Designing a minibinder for archaeal prefoldin subunit beta

The surface this 66-residue binder covers on archaeal prefoldin subunit beta has two parts: a helical face and the edge of a neighboring beta hairpin. Every structure and outcome here is a computed prediction, and none is a laboratory measurement.

Target sequence: MTEELPPQLQHQILQLQQIQQQLELLTIRRRQLEGELKETERAISELEKLEPNTVVYKFIGAILAQVNKDKLVEELKDKKETLEMQIKVVQRQEERTRSQLKELRDKIQQALAKRGSKVAG

Starting binder: MKTISDVVEEFRRKLAESEGLGLMVVYKDEVEGFDEEELLRAMRELVIEAGPKEAYVALVPKKPSN

Predicted starting complex, target first:
């Protein structure tokens, strides 16, 4: 515990840790979305190689349904567009969080420098 | 030649590795004793086990020669 630090500075250091954790979670989320996008693109490519009348089944949990291949491709293309937009949103959130992190780090460094200047004598 | 059990196990691995979408192509002529109802029932159990995921299976009568 840094008992020699002012309460305000201790609070800012805790905020820094929280923002760092937030950024890590956003990065994980973006990577998950990018993986899902890659899988969706692969599925579209594989389905387009199949004959139009190929029997395709969709599973959503306990629900099993036979689906039309061409309609499924259309649905997956829509999902691809949604994933691309979600990735952009998360990227913007990462950018903002990185800026917040840099700003708070600068403030903490400035506060530490003032303490050093004040006590270094 | 694959058994239905081999296909189901391959599907299990694909579900575990995917981020949320699994597409598997099954060639009926490569499966010993192919039974669509048995296969789909087993696959459905795996999807339920895996949680909220979407999965797709394409059933193709014959694997292309080339």
């Amino acid at each position: 515990m840094t008992e020699e630090l002012p309460p305000q500075l201790q609070h800012q250091i805790l905020q820094l840790q929280q923002i760092q954790q937030q950024l890590e979670l956003l990065t994980i989320r973006r990577r998950q979305l990018e993986g899902e996008l890659k899988e969706t693109e692969r599925a579209i490519s594989e389905l387009e190689k199949l004959e139009p009348n190929t029997v395709v089944y969709k599973f959503i949990g306990a629900i099993l349904a036979q689906v039309n291949k061409d309609k499924l491709v259309e649905e997956l293309k829509d999902k691809k567009e949604t994933l691309e937009m979600q990735i952009k949103v998360v990227q913007r959130q990462e950018e903002r969080t990185r800026s917040q992190l840099k700003e708070l780090r600068d403030k903490i460094q400035q506060a530490l420098a003032k303490r050093g200047s004040k006590v270094a004598g | 030649m694959k058994t239905i059990s081999d296909v189901v196990e391959e599907f299990r691995r694909k579900l575990a590795e995917s981020e949320g979408l699994g597409l598997m192509v099954v060639y009926k002529d490569e499966v010993e004793g192919f039974d669509e109802e048995e296969l789909l029932r087993a696959m459905r159990e795996l999807v339920i086990e895996a949680g909220p995921k979407e999965a797709y299976v394409a059933l193709v009568p014959k694997k292309p020669s080339n």

The binder's second strand pairs with the backbone of target Val55, Tyr57 and Phe59, and its second helix covers the two aromatic rings. Its first strand and the preceding loop lie along the target helix bearing Glu39, Ala43 and Leu47. Below, residues belong to the binder unless marked as the target's. Each variant is made from, and compared with, the best design so far, called the incumbent.

With isoleucine in place of Glu54, alanine in place of Tyr56 and glycine in place of Ala58, does the variant retain, exceed or fall short of the starting design's binding?

Result: It is predicted to fall far short. Tyr56 rests against target Lys58 and Leu72, which alanine scarcely reaches, although Ile54 now meets target Lys58. Losing the ring probably leaves a gap, and glycine may loosen the pairing strand.

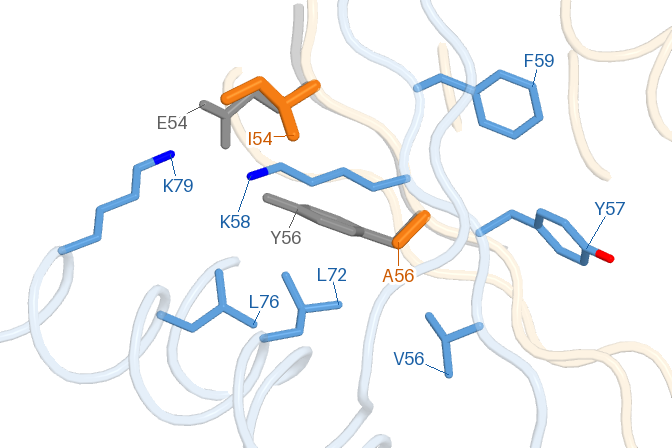
Alanine in place of Tyr56 and isoleucine in place of Glu54 near target Lys58, Leu72 and Lys79, with old side chains gray, new ones orange and target residues blue. These views use one predicted model apiece and draw its polar contacts as dashes; the description keeps to bonds found in a majority of the models.

Do phenylalanine in place of Leu23, leucine in place of Arg44 and alanine in place of Val60 improve recognition of the target?

Result: Yes, predicted recognition improves, and all three carry forward. Phe23 keeps target Ala43 and Leu47 and adds target Glu46. Leu44 still covers target Phe59 and Ala62, without arginine's hydrogen bond to the latter's backbone. Ala60 largely releases target Leu50, but Val25 takes it up, and Pro64 meets target Lys49. Broader coverage may explain the gain.

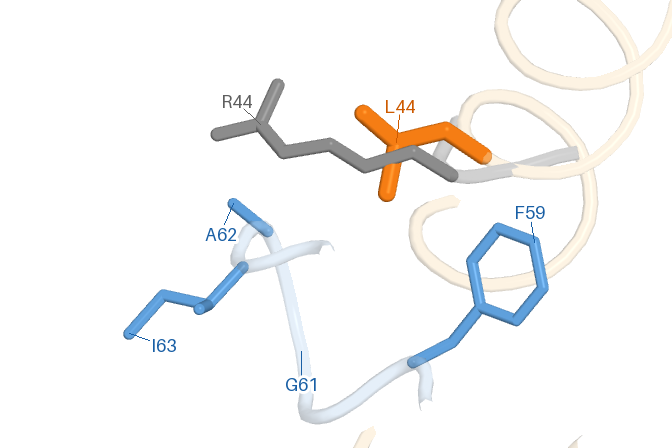
Leucine in place of Arg44, beside target Phe59 and Ala62.

Do valine in place of Glu19 and histidine in place of Lys62 help or hurt?

Result: They help predicted binding, and both join the incumbent. Glu19, which by this stage only grazes target Gln32, gives way to a valine that lies against target Gln32, Gly35 and Glu39, its backbone hydrogen-bonded to the last. A neutral side chain plausibly suits this acidic stretch better. His62 merely brushes target Glu51.

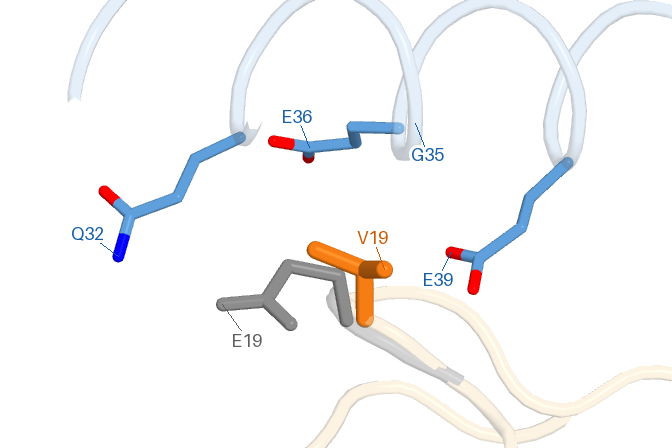
Valine in place of Glu19, beside target Gln32, Gly35 and Glu39.

Would histidine in place of both Val19 and Leu21, with aspartate in place of Leu40, disrupt binding?

Result: Yes, modelled binding is severely disrupted. His19 leaves the target, His21 shifts to target Glu36, and residues 19 to 21 lose their backbone hydrogen bonds to target Glu39. Asp40 gives up leucine's packing against target Tyr57 and Leu64, a nonpolar patch likely to disfavor a short, charged side chain.

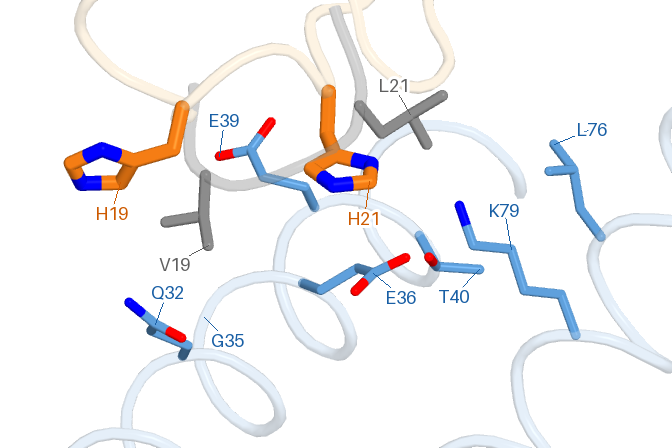
Histidines in place of Val19 and Leu21, near target Glu36, Glu39 and Thr40.

Do leucine in place of Phe11, asparagine in place of Leu21 and valine in place of Ala58 compromise binding relative to the incumbent?

Result: Yes, they are predicted to compromise it. Asn21 loses leucine's fit against target Glu39 and Thr40, along with its backbone hydrogen bond, and Leu11 loses a faint contact with target Phe59. Gains such as Val58 against target Val56, and a hydrogen bond from Ser18 to target Glu39, apparently cannot compensate.

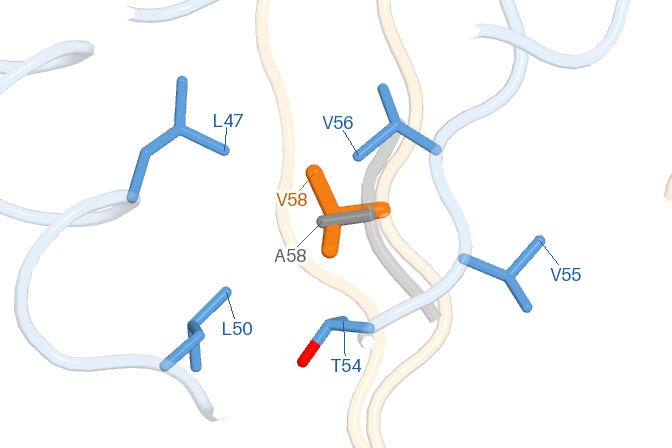
Valine in place of Ala58, near target Leu47, Leu50 and Val56.

With asparagine in place of Phe23, phenylalanine in place of Tyr56, isoleucine in place of Val57 and histidine in place of Leu59, does binding match, exceed or fall short of the incumbent's?

Result: Computed binding falls far short. The strand pairing survives, and Phe56 trades target Lys58 for additional nonpolar neighbors. However, Asn23 abandons the ring's seat on target Ala43, Glu46 and Leu47, and Leu21 loses its packing too. A small polar residue at 23 seems the likeliest cause.

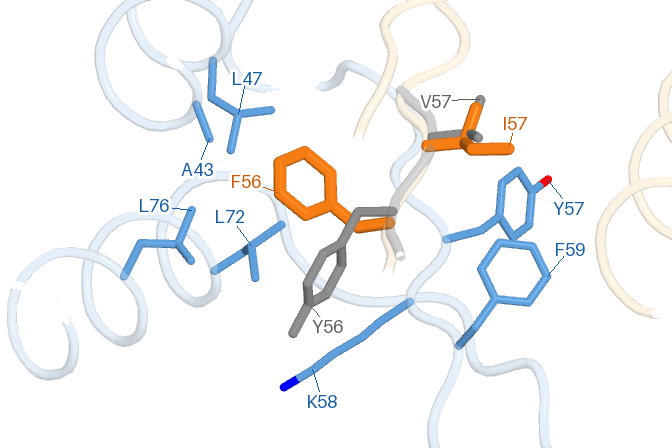
Phenylalanine in place of Tyr56 and isoleucine in place of Val57, near target Lys58, Phe59 and Leu72.

Does glutamate in place of both Ala42 and Ile48 improve recognition?

Result: No, predicted recognition is about the same, and the incumbent stays. Position 42 makes no lasting target contact either way, and Glu48 meets target Ala62 as isoleucine does. Its carbon stem may supply the contact while its charge stays in water.

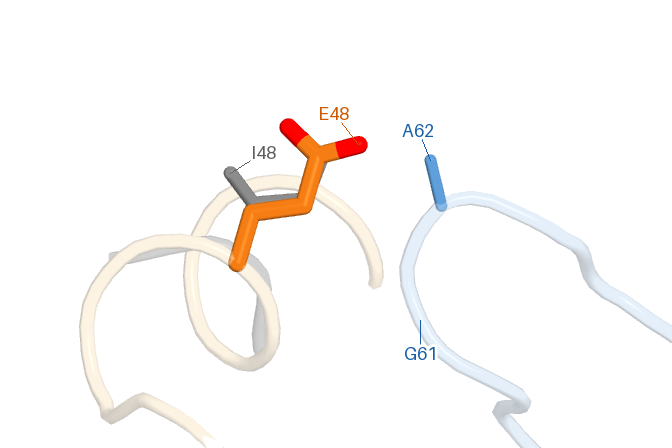
Glutamate in place of Ile48, beside target Gly61 and Ala62.

Do glutamine in place of both Leu21 and Tyr27, arginine in place of Leu44 and isoleucine in place of Val47 help or hurt?

Result: They hurt predicted binding. Gln21 keeps the backbone hydrogen bond to target Glu39 but loses leucine's packing, suggesting that the side chain matters too. Gln27 loses a light touch on target Leu50, and Glu54 loses its salt bridge to target Lys79. Arg44 regains its bond to target Ala62 and Ile47 adds target Gly61, seemingly too little in return.

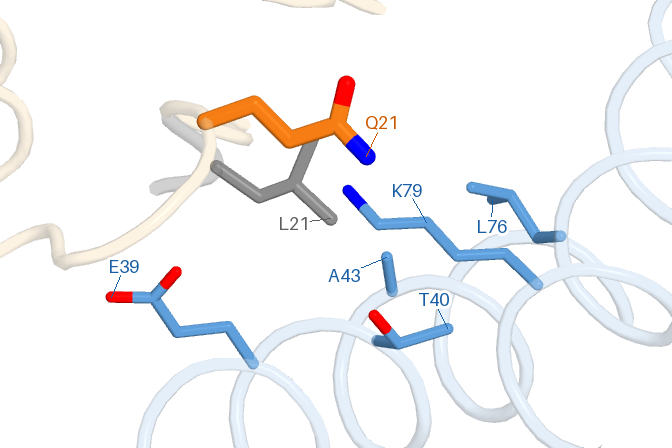
Glutamine in place of Leu21, near target Glu39 and Thr40.

Would leucine in place of Val19, tyrosine in place of Leu44, aspartate in place of Glu54 and phenylalanine in place of Leu59 disrupt binding?

Result: Yes, binding is expected to weaken. Leu19 no longer meets target Gln32, and Asp54 loses the salt bridge to target Lys79, perhaps because it is one carbon shorter. Tyr44 and Phe59 preserve their predecessors' contacts, so any cost of their bulk is hidden.

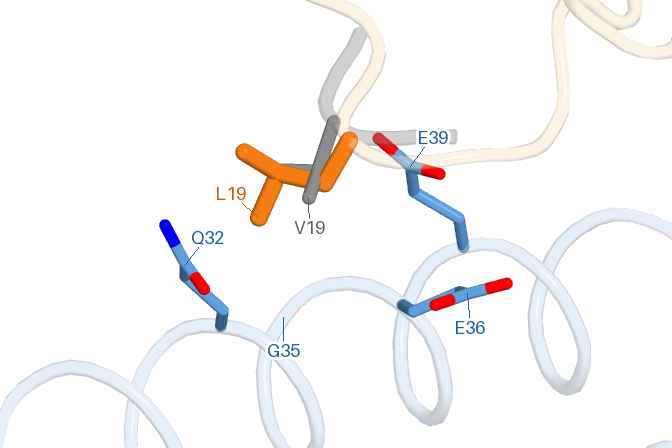
Leucine in place of Val19, near target Gln32, Gly35 and Glu39.

Do tyrosine in place of Met43 and tryptophan in place of Leu44 compromise binding?

Result: Yes, modelled binding suffers. Both rings still meet target Phe59, and Trp44 adds a hydrogen bond to the backbone of target Ala62, but Ala55 loses its packing against target Phe59. Two large neighbors may crowd that ring, though the contacts offer no firm explanation.

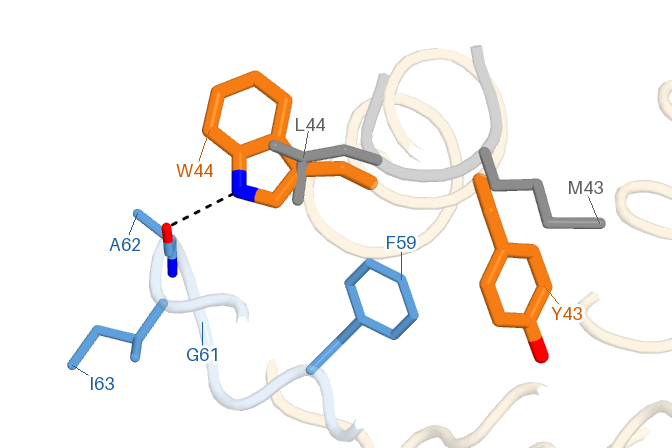
Tyrosine in place of Met43 and tryptophan in place of Leu44, beside target Phe59 and Ala62.

With tyrosine in place of Phe23, glutamate in place of Met43 and leucine in place of Val47, does the variant retain, exceed or fall short of the incumbent's binding?

Result: It is predicted to fall short. All three positions keep their partners, while Leu21 slips off target Thr40 and Glu54 switches from target Lys79 to target Lys58. Placing the charge of Glu43 against target Phe59 may be costly.

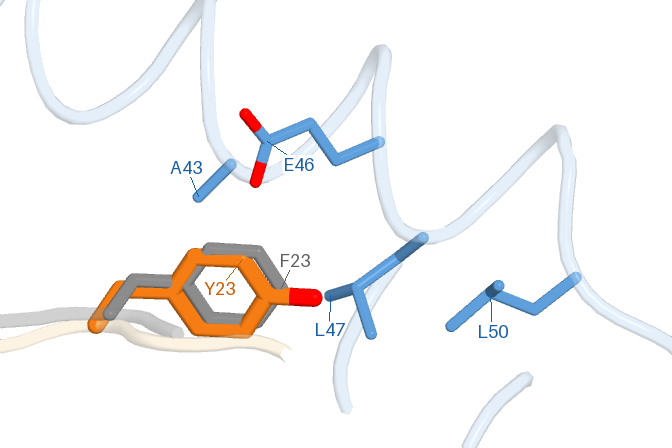
Tyrosine in place of Phe23, beside target Ala43, Glu46 and Leu47.

Do phenylalanine in place of Tyr27, lysine in place of Glu54 and serine in place of Leu59 improve recognition?

Result: No, predicted recognition worsens sharply. Ser59 loses both the backbone pairing with target Val55 and leucine's contact with target Tyr57, suggesting a frayed strand. Lys54 reverses the charge that pairs with target Lys79, and that bridge disappears. Phe27 settles onto target Leu50 without rescuing the variant.

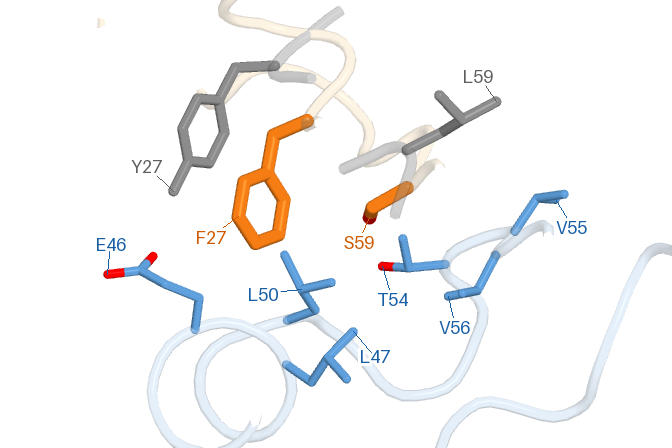
Serine in place of Leu59 and phenylalanine in place of Tyr27 near target Leu50 and Val55, with the old binder overlaid on the new pose.

Do aspartate in place of Ser5, valine in place of Gly22, glutamate in place of Ile48 and arginine in place of Gly51 help or hurt?

Result: They help predicted binding, and all four carry forward. Only position 48 steadily contacts the target, at Ala62 as before. Elsewhere, Val57 gains target Tyr57, and Val19 shifts its packing from target Gln32 and Glu39 to target Glu36. The contacts explain little; replacing two glycines may stiffen the binder, and valine suits a strand.

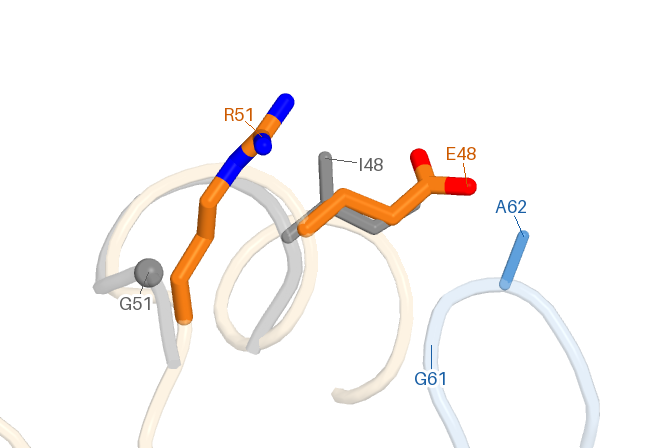
Glutamate in place of Ile48 and arginine in place of Gly51, with target Gly61 and Ala62.

Would isoleucine in place of Leu44, phenylalanine in place of Glu54, tryptophan in place of Tyr56 and alanine in place of Leu59 disrupt binding?

Result: Yes, computed binding drops steeply. Ile44 keeps leucine's partners and Trp56 reaches more of the target, but Phe54 can only lean on target Lys79, without a salt bridge. Ala59 keeps its backbone pairing, yet both it and Val57 lose side-chain contact with target Tyr57. Uncovering that ring probably contributes.

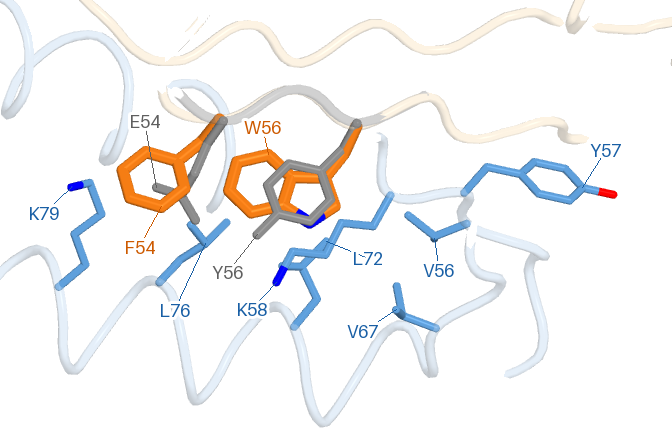
Tryptophan in place of Tyr56 and phenylalanine in place of Glu54, near target Lys58, Leu72 and Lys79.

Do leucine in place of Phe23 and alanine in place of Leu44 compromise binding?

Result: No, predicted binding roughly matches that of the incumbent, which stays. Leu23 gives up target Glu46 but holds target Ala43 and Leu47, while Leu21 loses target Thr40. Even alanine at 44 reaches target Phe59 and Ala62. Neither substituted position seems to require the larger side chain.

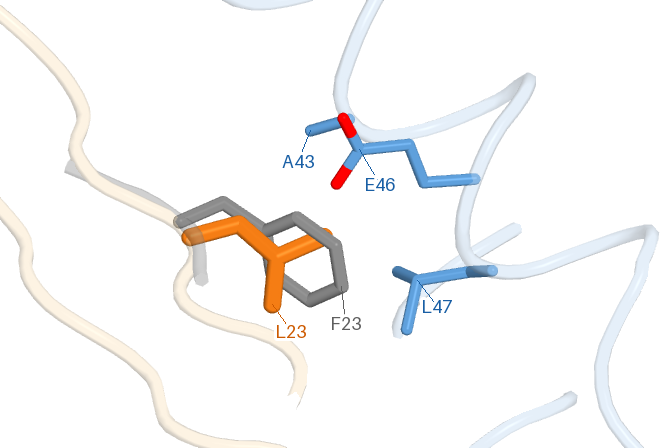
Leucine in place of Phe23, beside target Ala43, Glu46 and Leu47.

With tyrosine in place of Ser18, alanine in place of Leu21, lysine in place of Glu36 and valine in place of Lys53, does binding match, exceed or fall short of the incumbent's?

Result: It falls far short in the prediction. Ala21 loses leucine's packing, and the backbone bonds from residues 19 to 21 to target Glu39 vanish, as though the loop has lost its anchor. Lys36 still touches target Tyr57 but lacks glutamate's hydrogen bond. Positions 18 and 53 make little contact either way.

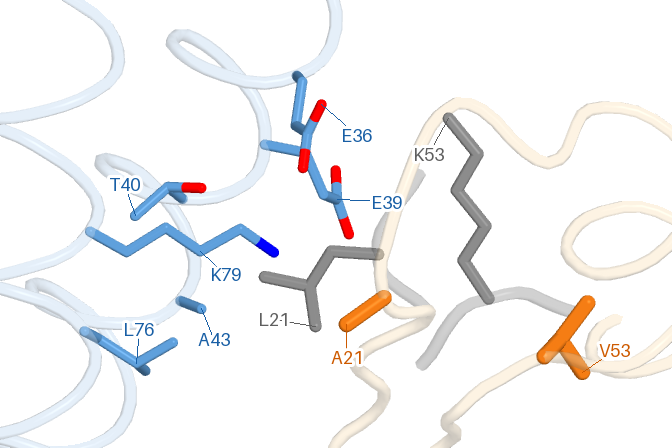
Alanine in place of Leu21 and valine in place of Lys53, with target Glu36, Glu39 and Lys79.

The best design overall combines Asp5, Val19, Val22, Phe23, Leu44, Glu48, Arg51, Ala60 and His62, and is predicted to bind far better than the start, with a confidently modelled interface.

Final binder: MKTIDDVVEEFRRKLAESVGLVFMVVYKDEVEGFDEEELLRAMLELVEEARPKEAYVALAPHKPSN

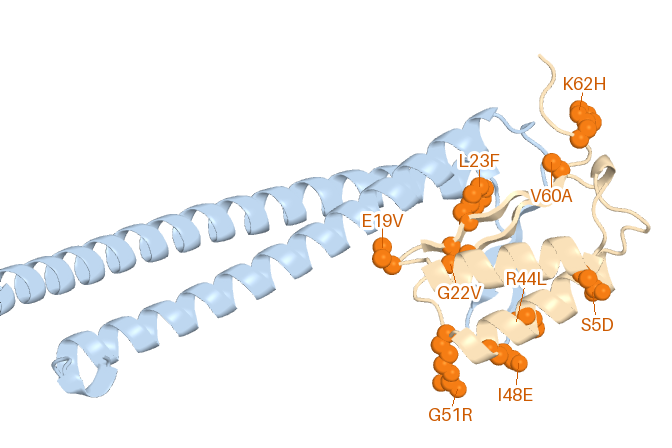
The final complex, with the target pale blue, the binder pale orange and side chains that differ from the start as orange spheres.

What, then, does this target want? Substitutions always come in groups here, so single-position preferences remain inferences. Along the target helix, the predictions favor leucine at 21, apparently holding the binder's backbone against target Glu39, with valine at 19 and phenylalanine or leucine at 23. Along the hairpin, they favor strand pairing through Ala55, Val57 and Leu59, with Tyr56 against target Lys58 and Leu72 and Glu54 reaching target Lys79.

They also favor nonpolar cover for the target's rings: Leu40 and Leu59 on target Tyr57, aided by a hydrogen bond from binder Glu36, and Met43, Val47 and leucine or alanine at 44 around target Phe59. They disfavor small or polar residues at 21, asparagine at 23, charge at 40 or 43, bulky rings at 43 and 44, and every replacement tried for Glu54, Tyr56 or Leu59.